# Side-chain swaps in a minibinder for ribonuclease P protein

The target was the ribonuclease P protein component from Bacteroidia.

Target sequence: MIQIRHTFPPEERLKGVREISGLFTAGQSFLVYPVKVVWMLTDSHQTVPVRAAFSVSKKNFKKAVHRNLLKRRMKEAYRLQKHQLVMAAGEKKMICMFVYIAKEELPYPVIEKSLITATSRLGRNLKQATLK

Starting minibinder: GEKEKEVKKLLKQLIINLEKQIKELEKDGIKNPKEKIIDYFKESKFKGEVIIDLVVDDEEEREKLYKIFNKELDKVYEKFQ

This is the structural model for those sequences.
């Protein structure tokens, strides 16, 4: 029996300034409220199929405590769903970011549903992306 | 640090690009460009704030950068008025 691990280790975290800037200039985006997703294929030398970043709009949440709570909720939901992306990737590599854009602090089940739908859609996008 | 310097350069580029977008819109002679200009500001603000949030680890540094960046955006908005 294969046991799925739900960690989010450093090698799966997207932190590079150039890569994040690249997502804004060349990435594709979609919305699964309350989360906006931006993604692109990459030919980086990353050892994992997907690197992800998580952000919360400063405009909507002035206090760091609230932003950090929402980031933690998104990361938790992602950890439980990321296996879909790993399975979909094959030899492809992706970077992505998840940005919380709602004006209110929504319950975890709502955020979780958003992440489930978003990762499913990312998986389909990853399979459909051409290698040519 | 080095990451902070890189972020500052990107934020400056966002401001420069925003100013270019507005000037190009005015040059094209589009009547009533207000809605597009507002959208350009919203997009630039979003990108800059996300870059700060993702790249800068220290919350105090983030707050400083948010203030600087939003001040620069306000300066551009005032010129547009």

Every structure and outcome here is a computed view of the interface, and none was measured at the bench.

## Helix 1 beside target V17 and S21

The first mutant, L10I, left the modelled interface essentially unchanged. Leucine at this position in binder helix 1 had rested against target V17 and S21, and isoleucine did the same. The two side chains are equal in size and both nonpolar, so this patch appeared indifferent to where the chain branched. The starting design remained the current lead.

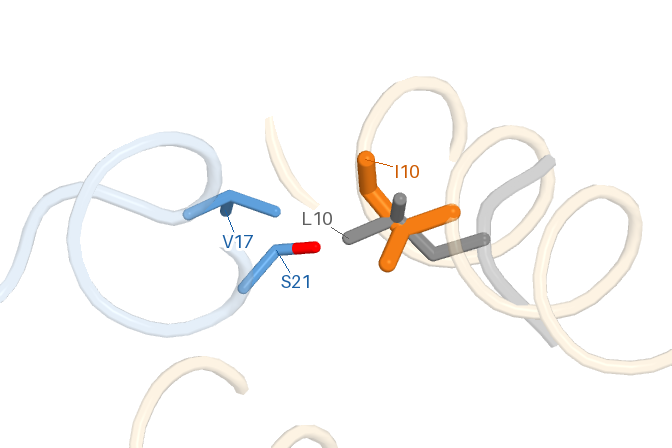
L10I beside target V17 and S21, with the old side chain in gray, the new one in orange and target residues in blue. The close-ups each come from a single predicted structure, whose polar contacts are dashed; the discussion ignores those that don't recur across predictions.

## Helix 2 across target F24 and the neighboring strands

K47R outperformed the starting design in silico and became the current lead. In binder helix 2, lysine had simply lain against target F24. Arginine kept that contact and added hydrogen bonds to the backbone of target F24 and G27, which its broad guanidinium group is well suited to donate.

The binder also shifted. Its E43 gained a hydrogen bond to target S29 and its F46 reached target V38, while its D53 lost polar links to target S55, V56 and K71. With so much moving, the gain could not be assigned to the arginine's hydrogen bonds alone.

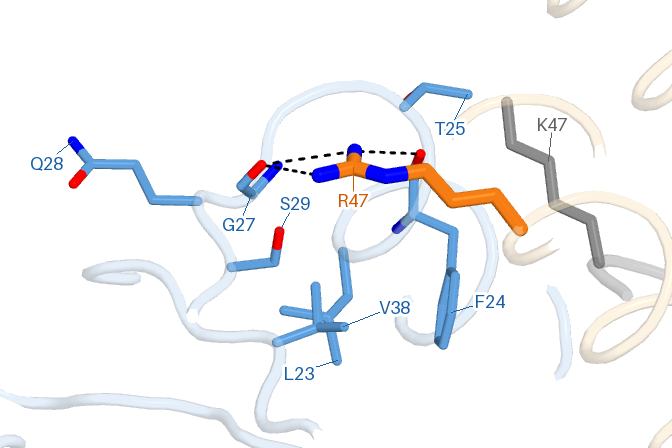
K47R with target F24, G27 and the surrounding residues.

With E43M, the modelled interface deteriorated. The binder's helix 2 glutamate had formed a hydrogen bond with target S29 and a salt bridge with target K36, whereas methionine found no stable partner. The pose moved again, restoring the polar links of binder D53 but pulling binder F46 off target K36 and V38. In the current lead's pose, an uncharged side chain was probably a poor substitute for the carboxylate, and the swap was dropped.

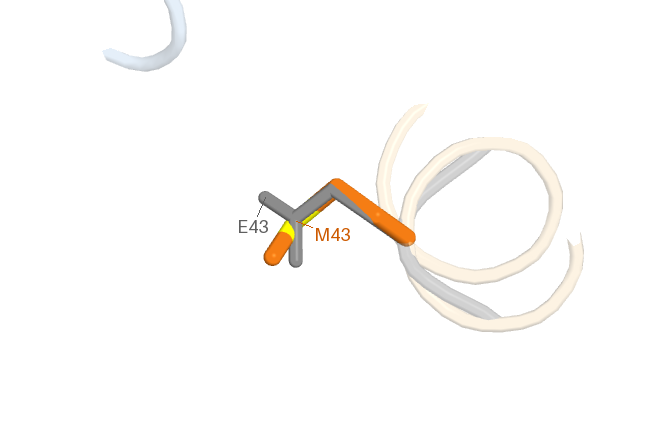
E43M, with the old binder laid onto the new pose and no target residue near enough to be drawn.

The swap L54I was computed to be favorable. In the current lead, this helix 2 leucine had touched target M97. Isoleucine instead settled against target I20, A53 and S55, and its backbone formed a hydrogen bond with target K15. Its branch close to the main chain may have fitted this spot between a target helix and strand more snugly.

The binder repositioned as well, bringing its E6 and E10's predecessor L10 onto target V17 and renewing the hydrogen bond from its D53 to target S55. Binder E43 lost both partners, so those contacts were evidently dispensable in this pose. K47R/L54I became the current lead.

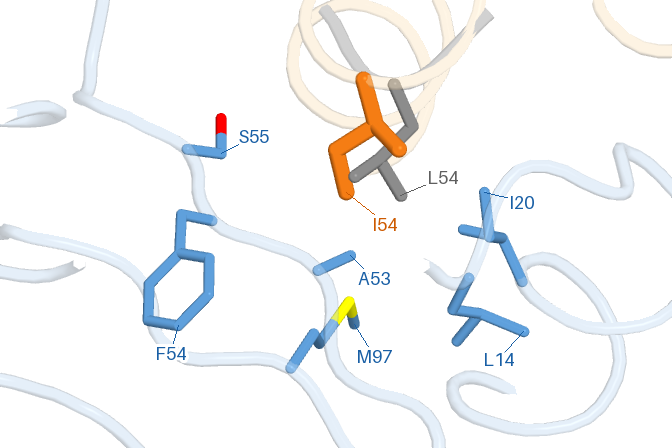
L54I among target I20, A53, S55 and M97, with the old binder laid onto the new pose.

V50Y underperformed by a wide margin in silico and was discarded. Valine, in the middle of binder helix 2, had sat against target F24. Tyrosine touched target S57 and V99 as well, but binder F46 lost its hold on target F24 and V99, and binder D53 no longer nestled against target S55. The large ring seemed to win its contacts by crowding out its neighbors.

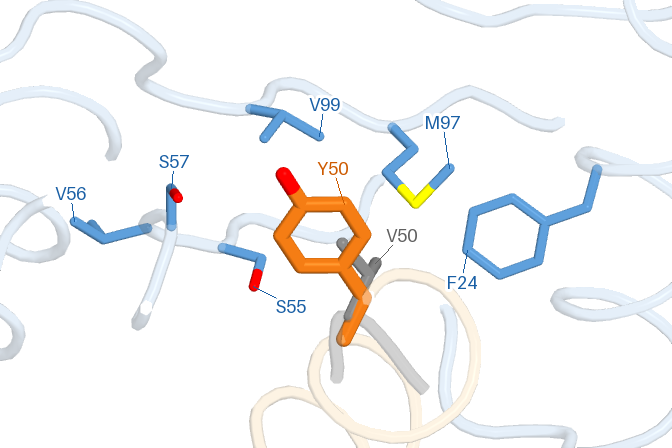
V50Y near target F24, S57 and V99.

Trimming the next helix 2 residue with I51A made little computed difference. Isoleucine had leaned on target F24, while alanine only grazed target I20. The contacts of binder L10 with target S21 and binder F46 with target F24 also lapsed. That these losses cost so little suggested that position 51 carried little of the interface. The current lead kept its isoleucine.

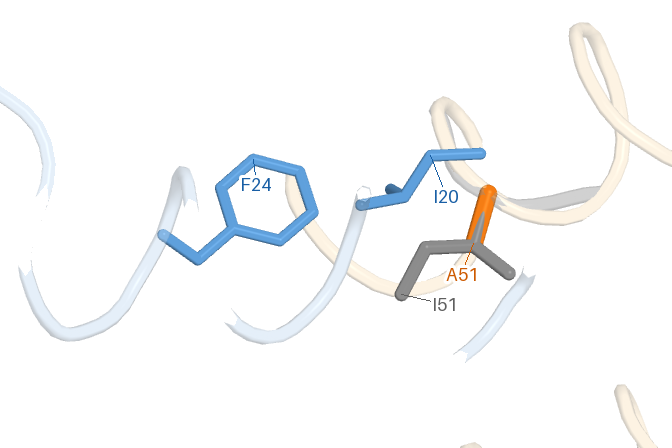
I51A beside target I20 and F24.

I54P was computed to be strongly unfavorable and was not kept. Proline preserved the backbone hydrogen bond to target K15 and the contacts with target I20 and A53, exchanging target S55 for M97. Elsewhere, binder E63 lost its salt bridge to target K58, and binder K9 came near the like-charged target R18. The local contacts hardly accounted for so large a drop. Proline lacks an amide hydrogen and restricts the backbone, so it may have strained the end of helix 2.

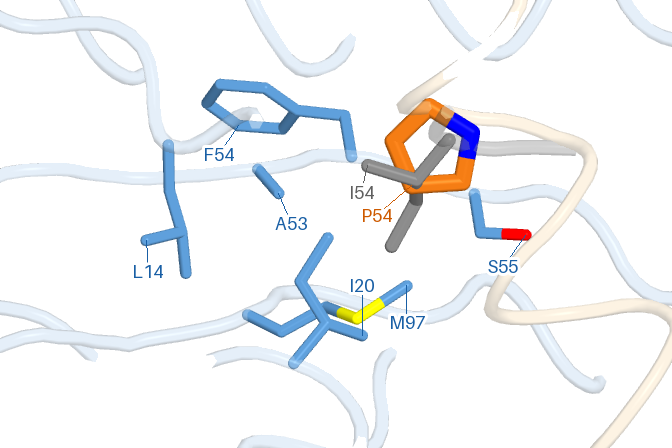
I54P with target I20, A53, S55 and M97.

## Helix 3 facing target R67 and K71

The R62Q mutant underperformed the current lead in silico and was set aside. Arginine in binder helix 3 had stood close to target K71, an apparently repulsive pairing. Neutral glutamine removed that pairing but only brushed target R67, and the salt bridge between binder E59 and target R67 disappeared. The arginine may have helped to position nearby acidic side chains of the binder, although the contacts did not establish this.

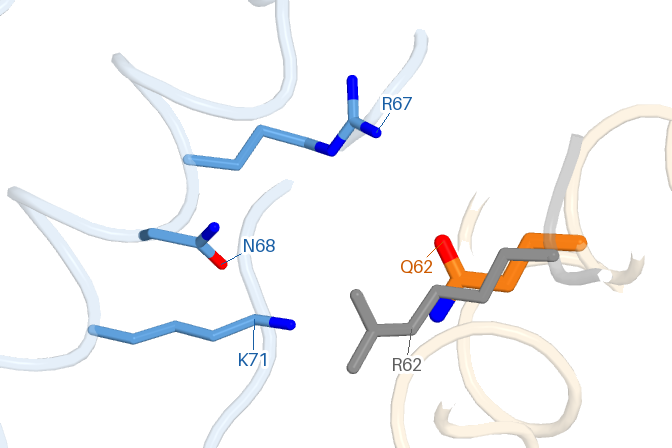
R62Q near target R67, N68 and K71.

## Helix 2 along the target helix and strand

R47H was computed to be about neutral. Histidine gave up the arginine's hydrogen bond to the backbone of target F24, but lay against target S21 and F24, while binder I51 gained a contact with target I20. The added packing may have offset the lost bond. Arginine stayed in the current lead.

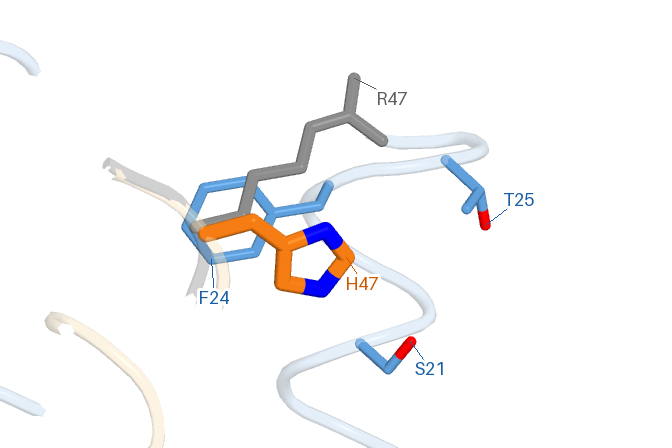
R47H beside target S21, F24 and T25.

R47I likewise performed on a par with the current lead in silico, and was not adopted. Isoleucine retained only the contact with target F24. Since a purely nonpolar side chain served about as well, the arginine's hydrogen bond appeared optional in this pose. Covering F24 was the common feature, though lysine had done that too, so these contacts did not fully explain the earlier gain from K47R.

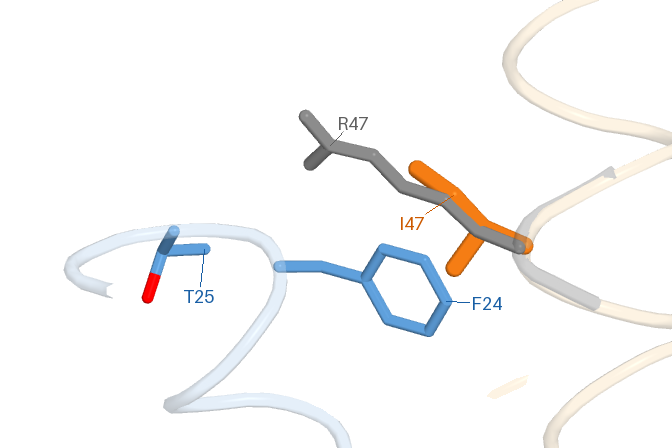
R47I next to target F24 and T25.

The modelled interface deteriorated sharply with D53L. In the current lead, this helix 2 aspartate sat against target S55, formed hydrogen bonds with S55 and the backbone of target V56, and made a salt bridge with target K71. Leucine, similar in shape but nonpolar, could make none of those bonds and touched only target K58.

The pose shifted, taking binder E6 and L10 off target V17 and breaking the backbone bond from binder I54 to target K15. Binder E43 recovered its old partners and binder L14 reached target T25, without making up the loss. The aspartate probably anchored this pose, and it was retained.

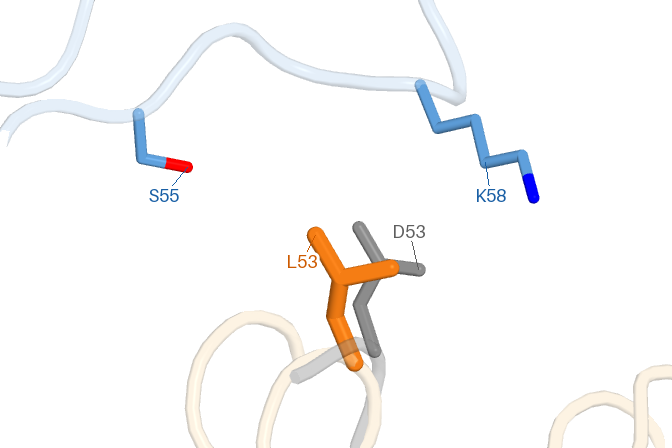
D53L with target S55 and K58, the old binder laid onto the new pose.

I51Y was computed to be unfavorable and was dropped. Where the binder's isoleucine had touched just target F24, tyrosine spread across target I20, S21 and F24. The broader contact did not explain the decline. Given that alanine had been tolerated, this position may have had limited room for a rigid aromatic ring.

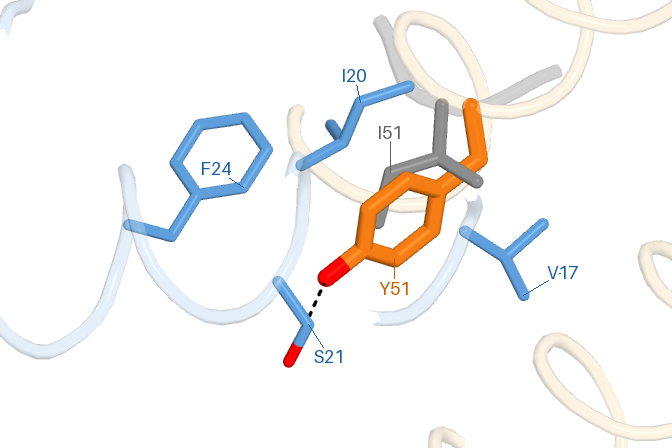
I51Y against target V17, I20, S21 and F24.

## Helix 3 near target N68 and K71

With R62K, the modelled interface held steady, and the current lead stayed as it was. Lysine remained close to target K71, as arginine had, and binder E59 gained a hydrogen bond to target N68. Both basic residues had now fared better than glutamine, suggesting that a long, positive side chain was useful here despite the nearby like charge.

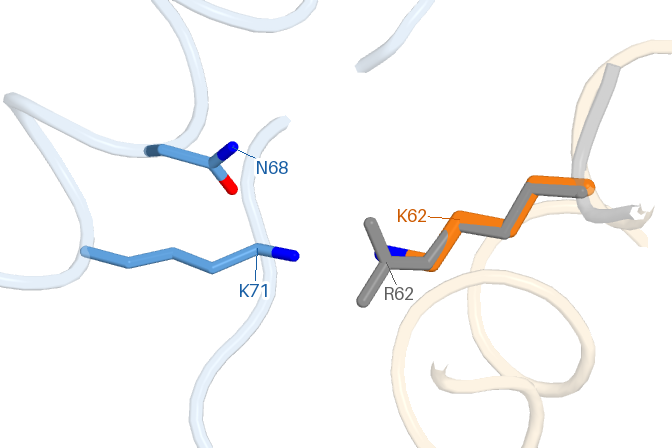
R62K near target N68 and K71.

## Around target K15, V17 and S21

V55M underperformed in silico and was not carried forward. At the end of binder helix 2, valine and methionine both touched target V17, so the contacts offered no clear explanation. The longer, more flexible methionine may have paid a price to become ordered without finding any new partner.

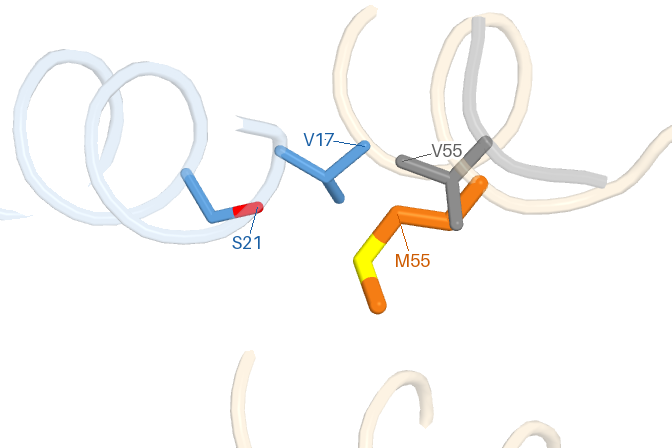
V55M beside target V17 and S21, with the old binder laid onto the new pose.

The modelled interface improved with L10E. The binder's leucine had made only packing contacts with target V17 and S21. Glutamate still lay against V17, presumably through its methylene groups, and formed a hydrogen bond with S21. Isoleucine had changed nothing here, so giving the serine a polar partner was a plausible source of the gain. A negative charge may also have suited this lysine- and arginine-rich target. L10E/K47R/L54I became the current lead.

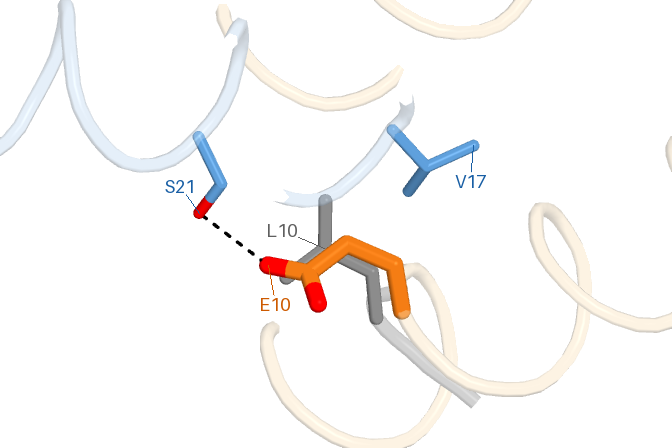
L10E with target V17 and S21.

D57S was computed to be roughly neutral. The aspartate, in the binder loop after helix 2, had formed a salt bridge with target K15, whereas serine made no lasting contact. Exposed ion pairs compete with water and often contribute little, which may explain the tolerance. The current lead kept D57.

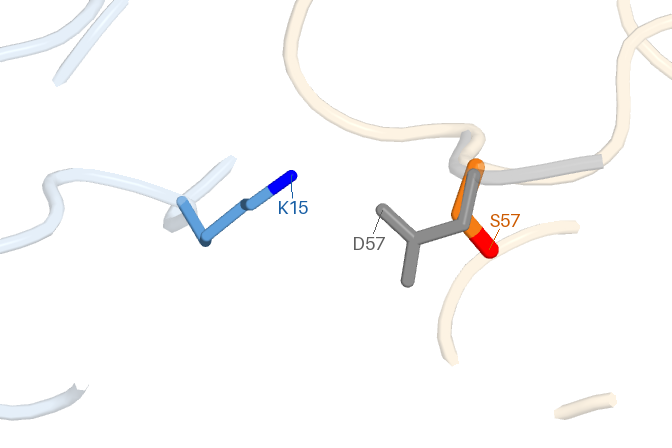
D57S near target K15.

## The interface as a whole

The best design overall was L10E/K47R/L54I. It far outperformed the starting minibinder in silico, and its interface was predicted with confidence.

Final sequence: GEKEKEVKKELKQLIINLEKQIKELEKDGIKNPKEKIIDYFKESKFRGEVIIDIVVDDEEEREKLYKIFNKELDKVYEKFQ

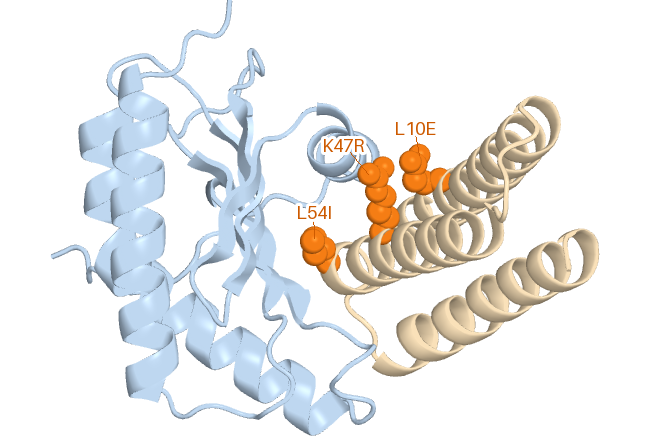
The whole final complex, with the target in pale blue, the binder in pale orange and the side chains that differ from the start as orange spheres.

The predictions favored a binder whose helix 2 carried the interface. They called for aspartate at binder position 53 to engage target S55, V56 and K71, and isoleucine at 54 against target I20, A53 and S55. Compact valines were preferred at binder positions 50, on target F24, and 55, on target V17, with the former leaving room for binder F46 to cover target F24 and V99. At binder position 47, arginine beat lysine, and histidine or isoleucine later served about as well as arginine.

Around that core, the predictions favored glutamate at binder position 10 to pair with target S21, and arginine or lysine at 62. Binder E63 formed salt bridges with target K58 and R67 but was never swapped, while alanine at binder position 51 and serine at 57 were tolerated. The changes to avoid in the modelled binder were tyrosine at 50 or 51, leucine at 53, proline at 54, methionine at 55 and glutamine at 62, along with methionine at 43 in the pose where that glutamate met the target.